The target is a Knr4/Smi1-like domain-containing protein from Pseudomonadota.

Target sequence: MIKHKLFLNKPIKNNIGLLELKSNFNLPDDYFSFLSSHNGAEGFVQEQYLILWKAEELLEFNNAYEVREYVDNLFLIGSNGGGEGIGYDLETMDIVMIPFIGMNRKYIKVIAKSIEELLSGKWKI

Starting nanobody, numbered sequentially along the chain: QVQLVESGGGLVQVGGSLRLSCVVSGSLFRYSQVGWYRQAPGKRREMVADITAGGSTNYAGSVKGRFTISRDNAKKTSYLQMNNVKPEDTGVYYCRLIPPSKYWGQGTQVTVSS

Structure prediction before any mutation:
């Protein structure tokens, strides 16, 4: 049986985190709409485990994981709950997967072109 | 900063049981994979078991069927239940998050006596 059980968070209570993101990053509008309606998510999409972080967690986690130290123009928005991060390639605005250990642009895999496609679980991996 | 504290080690007889704990500070535990590793004297640190944020587990062949990894997100704690221990299980046991993957605890010593 396909595991497709994704838990969507409640809408953002206030816009501070969202405004900070908009002021620092030119991310796609569908992602900002998603965060406004569902401030993060966690669970299965098809057979894939997906974690999408809350708006207020995004900058903290990118800093804590030192993403800029390893890869320019990458902004993580979640993970598969294991060894891979999920985020935007800021050069293309594609949604990509990359390993946390040995993080390097050469290991980027495009998995979705939109939030809708990401949530479908039909990832090219 | 992430801090990891292992505990529960000690002396255990062959065939006995022991439960190790790894308590993690900070908000990142819930979203991270937890791994348990061990290092016997004169040997490299080796993976024992890991558990993803989604609950999927993986075990080294040498411990499969005897050890069980679990996690309690509310307590920011991972457990390693060691059953039917053998002399080769002796070593210092460490936990690790992925991510962030650069932090290790001090470890907890497990000594299996005959």
């Amino acid at each position: 049986m396909i595991k497709h059980k994704l838990f969507l968070n409640k809408p953002i209570k206030n816009n501070i985190g969202l405004l900070e993101l908009k002021s620092n990053f030119n991310l796609p509008d569908d992602y900002f709409s998603f965060l406004s309606s569902h401030n993060g998510a966690e669970g299965f999409v098809q057979e894939q485990y997906l974690i999408l972080w809350k708006a207020e967690e995004l900058l903290e986690f990118n800093n804590a994981y030192e993403v800029r130290e390893y890869v320019d123009n990458l902004f993580l928005i979640g993970s598969n709950g294991g060894g891979e991060g999920i985020g935007y390639d800021l050069e293309t605005m594609d949604i990509v997967m990359i390993p946390f250990i040995g993080m390097n642009r050469k290991y980027i895999k495009v998995i979705a072109k939109s939030i809708e496609e990401l949530l479908s679980g039909k990832w090219k991996i | 900063q992430v801090q990891l504290v292992e505990s529960g080690g000690g002396l255990v007889q062959v065939g006995g049981s022991l439960r190790l704990s790894c308590v993690v500070s900070g908000s990142l535990f819930r979203y991270s994979q937890v791994g348990w590793y061990r290092q016997a004297p004169g040997k490299r640190r080796e993976m024992v078991a890991d558990i993803t944020a989604g609950g999927s587990t993986n075990y080294a062949g040498s411990v499969k069927g005897r050890f069980t990894i679990s996690r309690d997100n509310a307590k920011k704690t991972s457990y390693l239940q060691m059953n039917n221990v053998k002399p080769e299980d002796t070593g210092v046991y460490y936990c690790r998050l992925i991510p962030p993957s650069k932090y290790w605890g001090q470890g907890t010593q497990v000594t299996v006596s005959s």

All structures and binding outcomes here are computed predictions, not measurements.

The first round makes the binder edits Q33S and P99L. In CDR1, Q33 rests against target G82; in CDR3, P99 meets target Y65 and F100. Does the pair strengthen the binder's hold?

Yes, predicted binding strengthens, and both edits stay. S33 hydrogen-bonds to the backbone of target G81 and G82, while L99 keeps only target Y65. Nearby, binder S32 bonds to target Y65 and binder P100 reaches target Y70, though binder K102 loses its salt bridge. A shorter residue at 33 may allow a closer approach, but neither edit is tested alone.

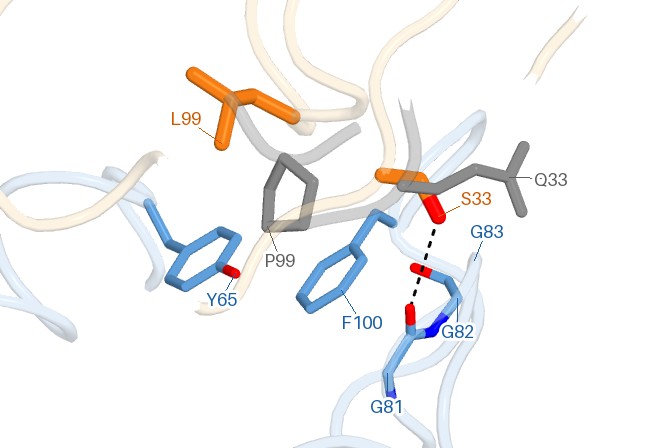
Q33S and P99L beside target Y65, G81, G82 and F100, with old side chains gray, new ones orange and target residues blue. In every panel, a dashed line is a polar contact in that particular model; the text follows the consensus of the predictions, so the two can differ.

L99W replaces the leucine lying against target Y65. Is this a downgrade from the best design so far?

Yes, a predicted downgrade, so L99 stays. No reliable pose emerges; tryptophan may be too bulky here.

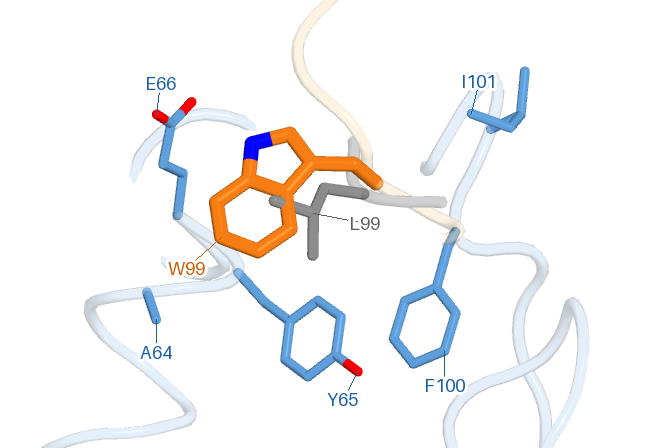
L99W near target A64, Y65 and F100.

S33W and S101T change serines that hydrogen-bond, respectively, to target G81 and G82 and to target E66 and Y70. Do they strengthen, weaken or preserve binding?

They weaken it greatly, by this estimate, and are dropped. The binder's placement is uncertain. A large ring could crowd the target's glycine loop, although threonine may also contribute.

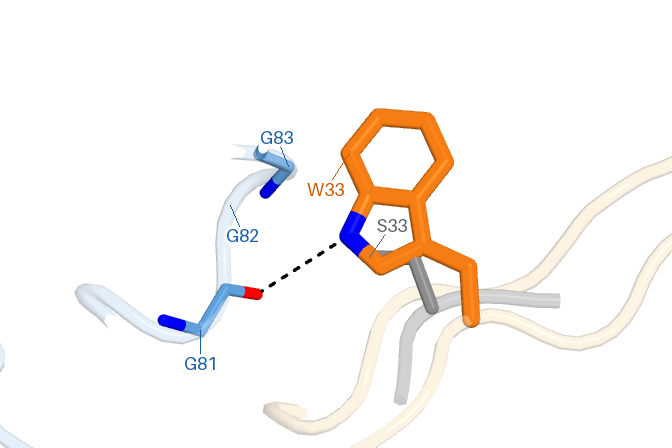
S33W beside target G81, G82 and G83.

S27Y replaces a CDR1 serine bonded to target E60, and L99D changes the leucine on target Y65. Is the pair affinity-enhancing, affinity-reducing or neutral?

Strongly affinity-reducing, as modelled, so neither stays. Without a dependable structure, one guess is that burying aspartate's charge against an aromatic ring is costly.

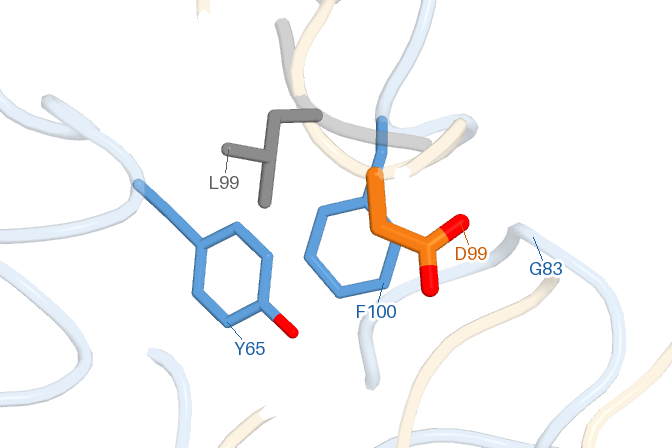
L99D near target Y65, G83 and F100.

S32W, S33Y and S101R enlarge serines that hydrogen-bond to the target: S32 to its Y65, S33 to its glycine loop, and S101 to its E66 and Y70. Is this favorable?

No, it is predicted to be very unfavorable and is discarded. No clear pose forms. Crowding is plausible, but no single edit can be blamed.

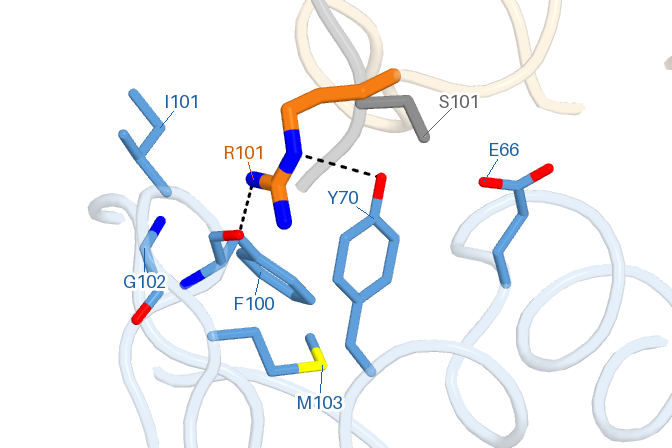
S101R near target E66, Y70 and M103.

S33A removes the hydroxyl from the serine bonded to the backbone of target G81 and G82. Does it tighten the binder's grip?

Yes, predicted binding is far stronger, and A33 is carried forward. Alanine still sits against target G82, without serine's hydrogen bonds. Perhaps those bonds do not repay the cost of stripping water from the hydroxyl; the contacts alone do not explain so large a gain.

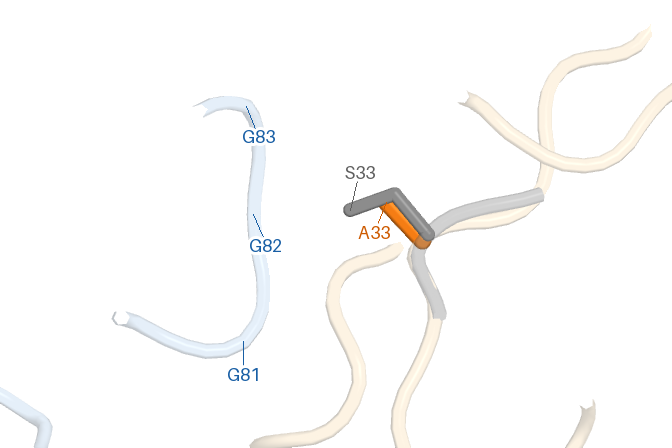
S33A beside target G81, G82 and G83.

This round combines Y31N, I98P and Y103A. In CDR1, Y31 touches target I51, W53 and F61 and bonds to target E57. In CDR3, I98 touches target I101, and Y103 bonds to target E66. Should this count as a downgrade?

No, a predicted upgrade, and all three stay. N31 hydrogen-bonds to target W53 and, through its backbone, to target S79. P98 spreads across target G83, F100 and I101, while A103 makes no lasting contact. Binder A33 gains backbone bonds to target G81 and G82. A closer fit may outweigh CDR3's lost bonds to target E66 and Y70, but the credit belongs to the set.

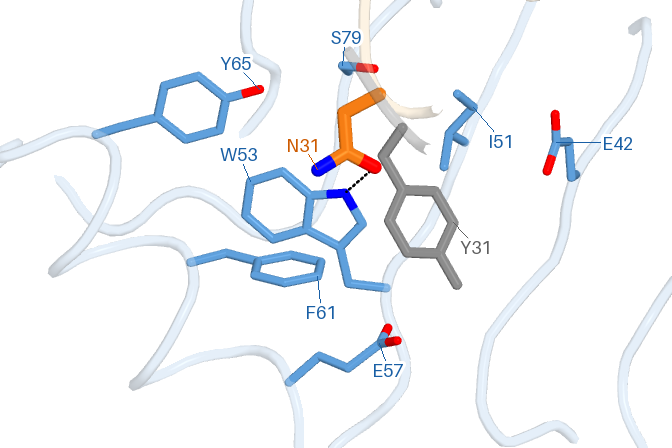
Y31N among target I51, W53, E57, F61 and S79.

N31D alters the asparagine bonded to target W53 and S79, and S101A trims a serine that now only grazes target Y70. Would you expect stronger, weaker or unchanged binding?

Much weaker, by this estimate, and both are rejected. The pose is unresolved. Aspartate is nearly asparagine's shape, so its charge among aromatic residues is a suspect, though S101A is not ruled out.

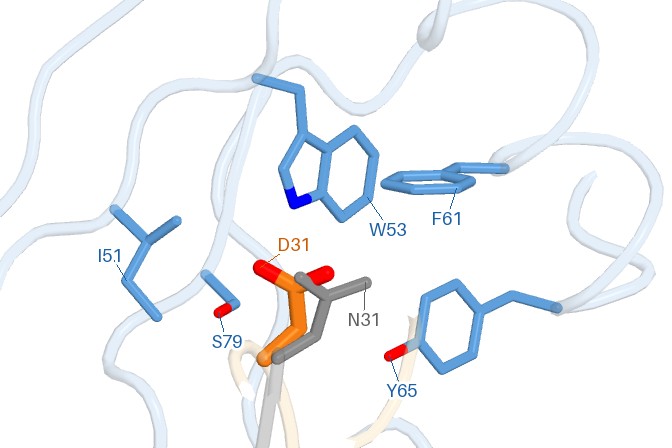
N31D near target W53, F61 and S79.

P100L replaces the CDR3 proline nestled against target Y65, Y70 and M103. Would you class it as enhancing, reducing or neutral for affinity?

Sharply reducing, in the prediction, so P100 remains. No trustworthy pose results. Proline's ring may hold the loop in a shape that leucine cannot.

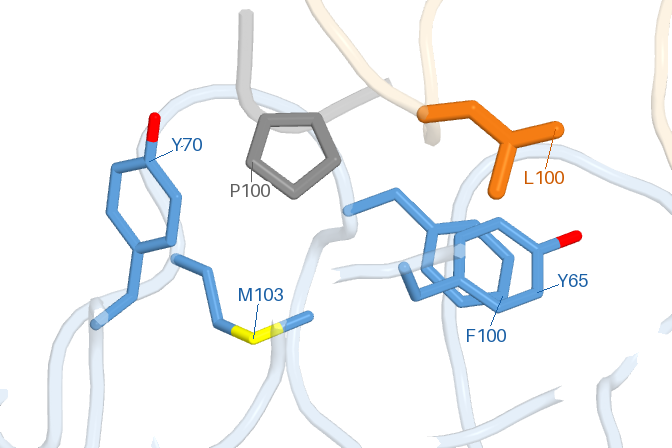
P100L laid onto the earlier design's pose, beside target Y65, Y70 and M103.

G54L adds a side chain in CDR2, where glycine just brushes target F44 and Y49. Is that a favorable change?

No, it is computed to be unfavorable, and G54 stays. Leucine does settle against both rings, and binder N31 gains hydrogen bonds, so the contacts do not explain the loss. The loop may need glycine's backbone freedom.

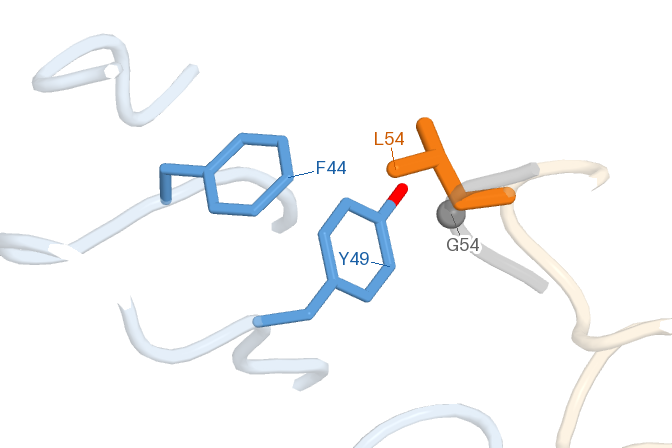
G54L beside target F44 and Y49.

P100I returns to the proline contacting target Y65, Y70 and M103. Does isoleucine strengthen binding?

No, predicted binding gets far weaker, and proline is kept. Again the binder cannot be placed reliably, suggesting that hydrophobicity is no substitute for proline's shape.

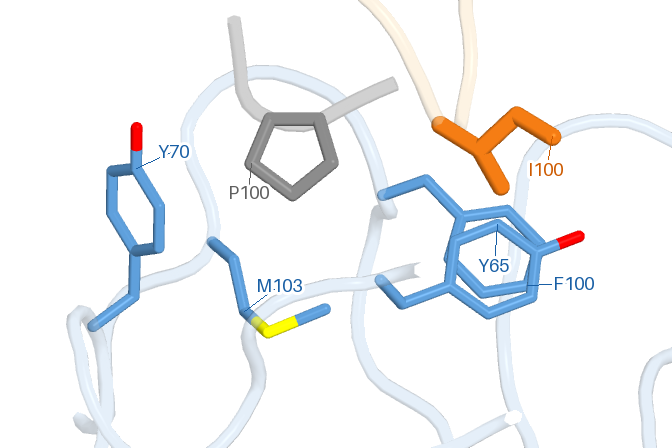
P100I laid onto the earlier design's pose, beside target Y65, Y70 and M103.

S27N, R30H and A33L all fall in CDR1. S27 contacts target E60 and F61, R30 forms a salt bridge with target E42, and A33 pairs with the target's glycine loop. Is this a step down from the best design so far?

No, a lateral move in predicted binding, and it is not adopted. N27 and L33 keep the earlier contacts, while H30 loses the salt bridge and only skims target I51. The bridge may be dispensable, unless the other edits compensate.

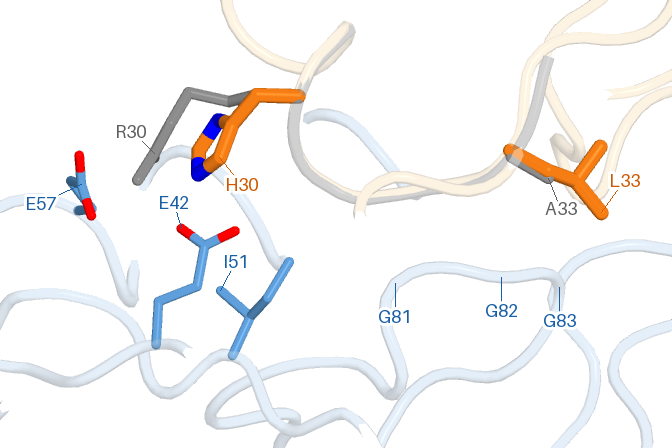
A33L and R30H near target E42, I51, G81 and G82.

P98I and L99F change the proline on target G83, F100 and I101 and the leucine on target Y65. What is your estimate: stronger, weaker or preserved binding?

Far weaker, as computed, so neither is kept. I98 lacks the contact with target F100, while F99 adds target A64. Losing proline's constraint, fitting a larger ring, or both may be responsible.

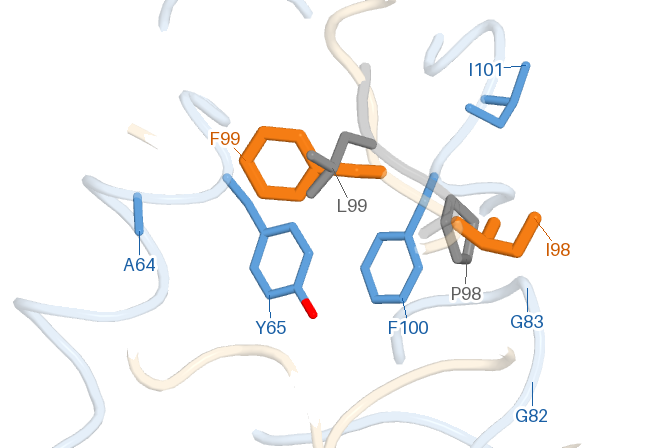
P98I and L99F beside target A64, Y65, G83, F100 and I101.

N31Q lengthens the amide that contacts target W53, F61 and S79. Does it enhance affinity, reduce it or leave it alone?

It is neutral in the prediction, and N31 stays. Q31 hydrogen-bonds to target W53, Y65 and S79, but binder A33 loses its backbone bonds to the glycine loop. Gains and losses may cancel.

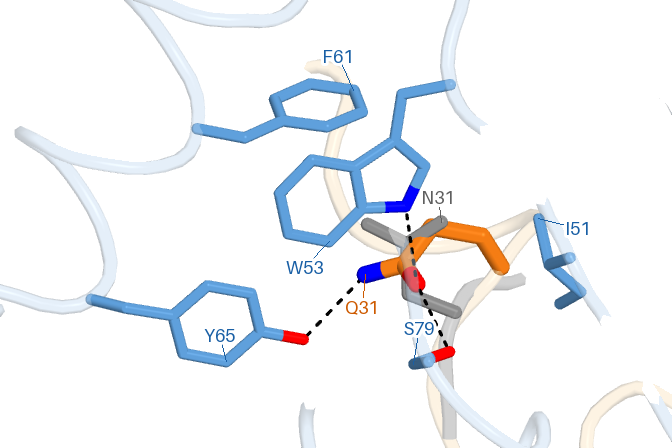
N31Q among target I51, W53, Y65 and S79.

A33G strips the methyl from the alanine that touches target G82 and shares backbone bonds with target G81 and G82. Is this favorable?

It is predicted to be neither favorable nor harmful, so A33 remains. Glycine loses the packing but keeps the backbone bonds, and binder N31 gains contacts with target Y65 and S79. The methyl appears inessential.

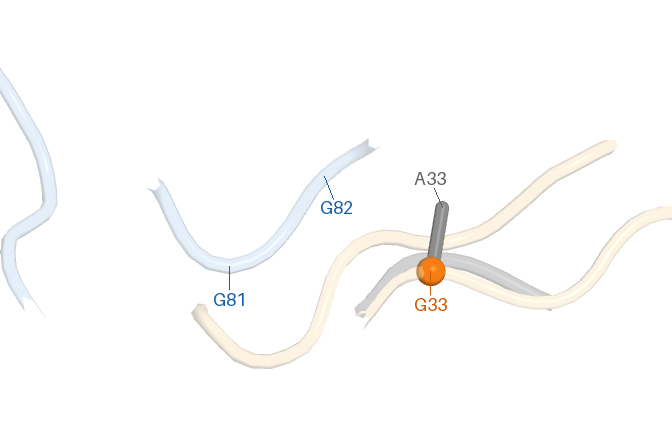
A33G beside target G81 and G82.

S27K changes the serine on target E60 and F61, and S32N changes one lightly touching target G81, G82 and F100. Do they give a firmer hold?

No, modelled binding stays roughly level, and neither is retained. K27 forms a salt bridge with target E60, and N32 bonds to target Y65 and G82. N32 also meets target F100 while binder P98 loses that contact, possibly offsetting the gains.

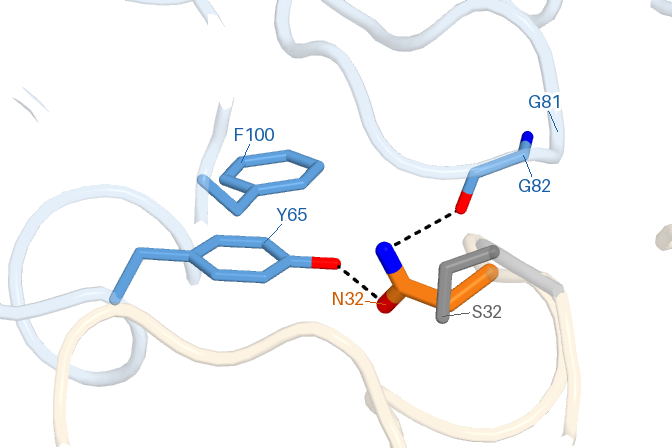
S32N near target Y65, G81, G82 and F100.

S27T and N31L replace the serine on target E60 and F61 and the asparagine bonded to target W53 and S79. Is this variant a downgrade?

Yes, a large predicted downgrade, and it is dropped. T27 retains only target E60. L31 lies against target I51 and F61 without hydrogen bonds, and binder A33 loses its bond to target G82. The missing amide is a likely cause, though not an isolated one.

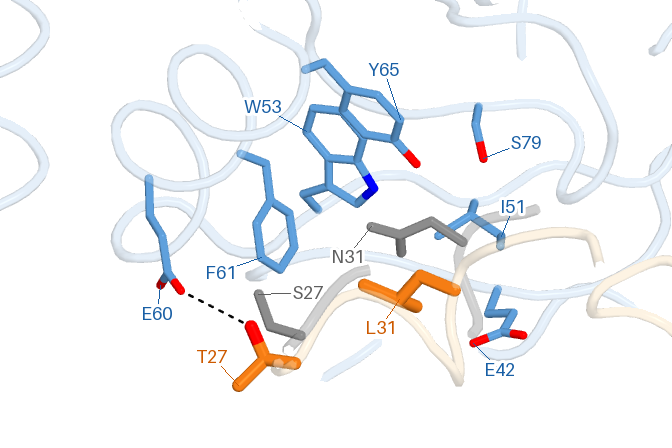
N31L and S27T near target I51, W53, E60, F61 and S79.

N31Y, A53G and G54S come together. N31 bonds to target W53 and S79; in CDR2, A53 touches and bonds to target G81, and G54 grazes target F44 and Y49. Is binding strengthened, weakened or preserved?

Greatly weakened, by this estimate, so none stays. The pose shifts. Y31 regains target E57 and S54 meets target Y49, but G53 keeps only its backbone bond, and binder A33 loses its bond to target G81. Together, the edits may loosen the fit along the glycine loop.

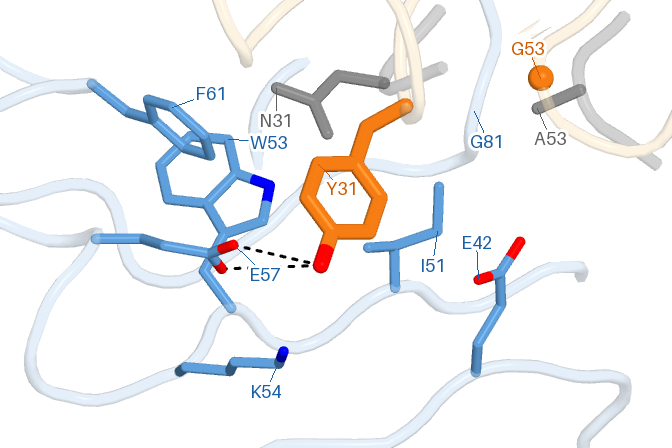
N31Y and A53G near target I51, W53, E57, F61 and G81.

The best design overall carries Y31N, Q33A, I98P, P99L and Y103A, and is predicted to bind far better than the start.

Final sequence: QVQLVESGGGLVQVGGSLRLSCVVSGSLFRNSAVGWYRQAPGKRREMVADITAGGSTNYAGSVKGRFTISRDNAKKTSYLQMNNVKPEDTGVYYCRLPLPSKAWGQGTQVTVSS

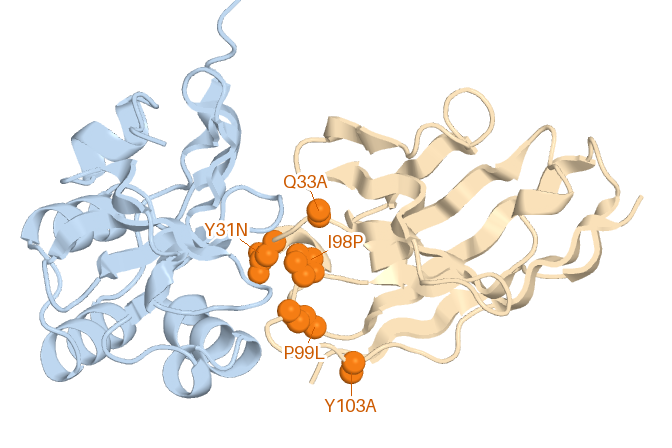
The final complex, with the target pale blue, the binder pale orange and side chains that differ from the start as orange spheres.

The predictions favor a binder that lays its backbone against target G81 and G82, here through binder A33 and A53. At binder position 33, alanine does far better than serine, glycine matches alanine, and leucine appears tolerated. Binder position 31 favors a neutral amide, asparagine or glutamine, bonded to target W53 and S79.

The target's hydrophobic surface is covered by binder L28, P98, L99 and P100, which together reach target F61, A64, Y65, Y70, F100, I101 and M103. Shape seems to matter as much as hydrophobicity, especially for binder P100. The polar contacts from binder S27 and R30 to target E60 and E42 look more forgiving.

In the binder, the predictions argue against leucine or isoleucine at 100, tryptophan at 99 and leucine at 54. Less certainly, because the edits come in combinations, they disfavor aromatics at 33, aspartate, leucine or tyrosine at 31, isoleucine at 98, and aspartate or phenylalanine at 99. They favor preserving a close fit over simply adding contacts.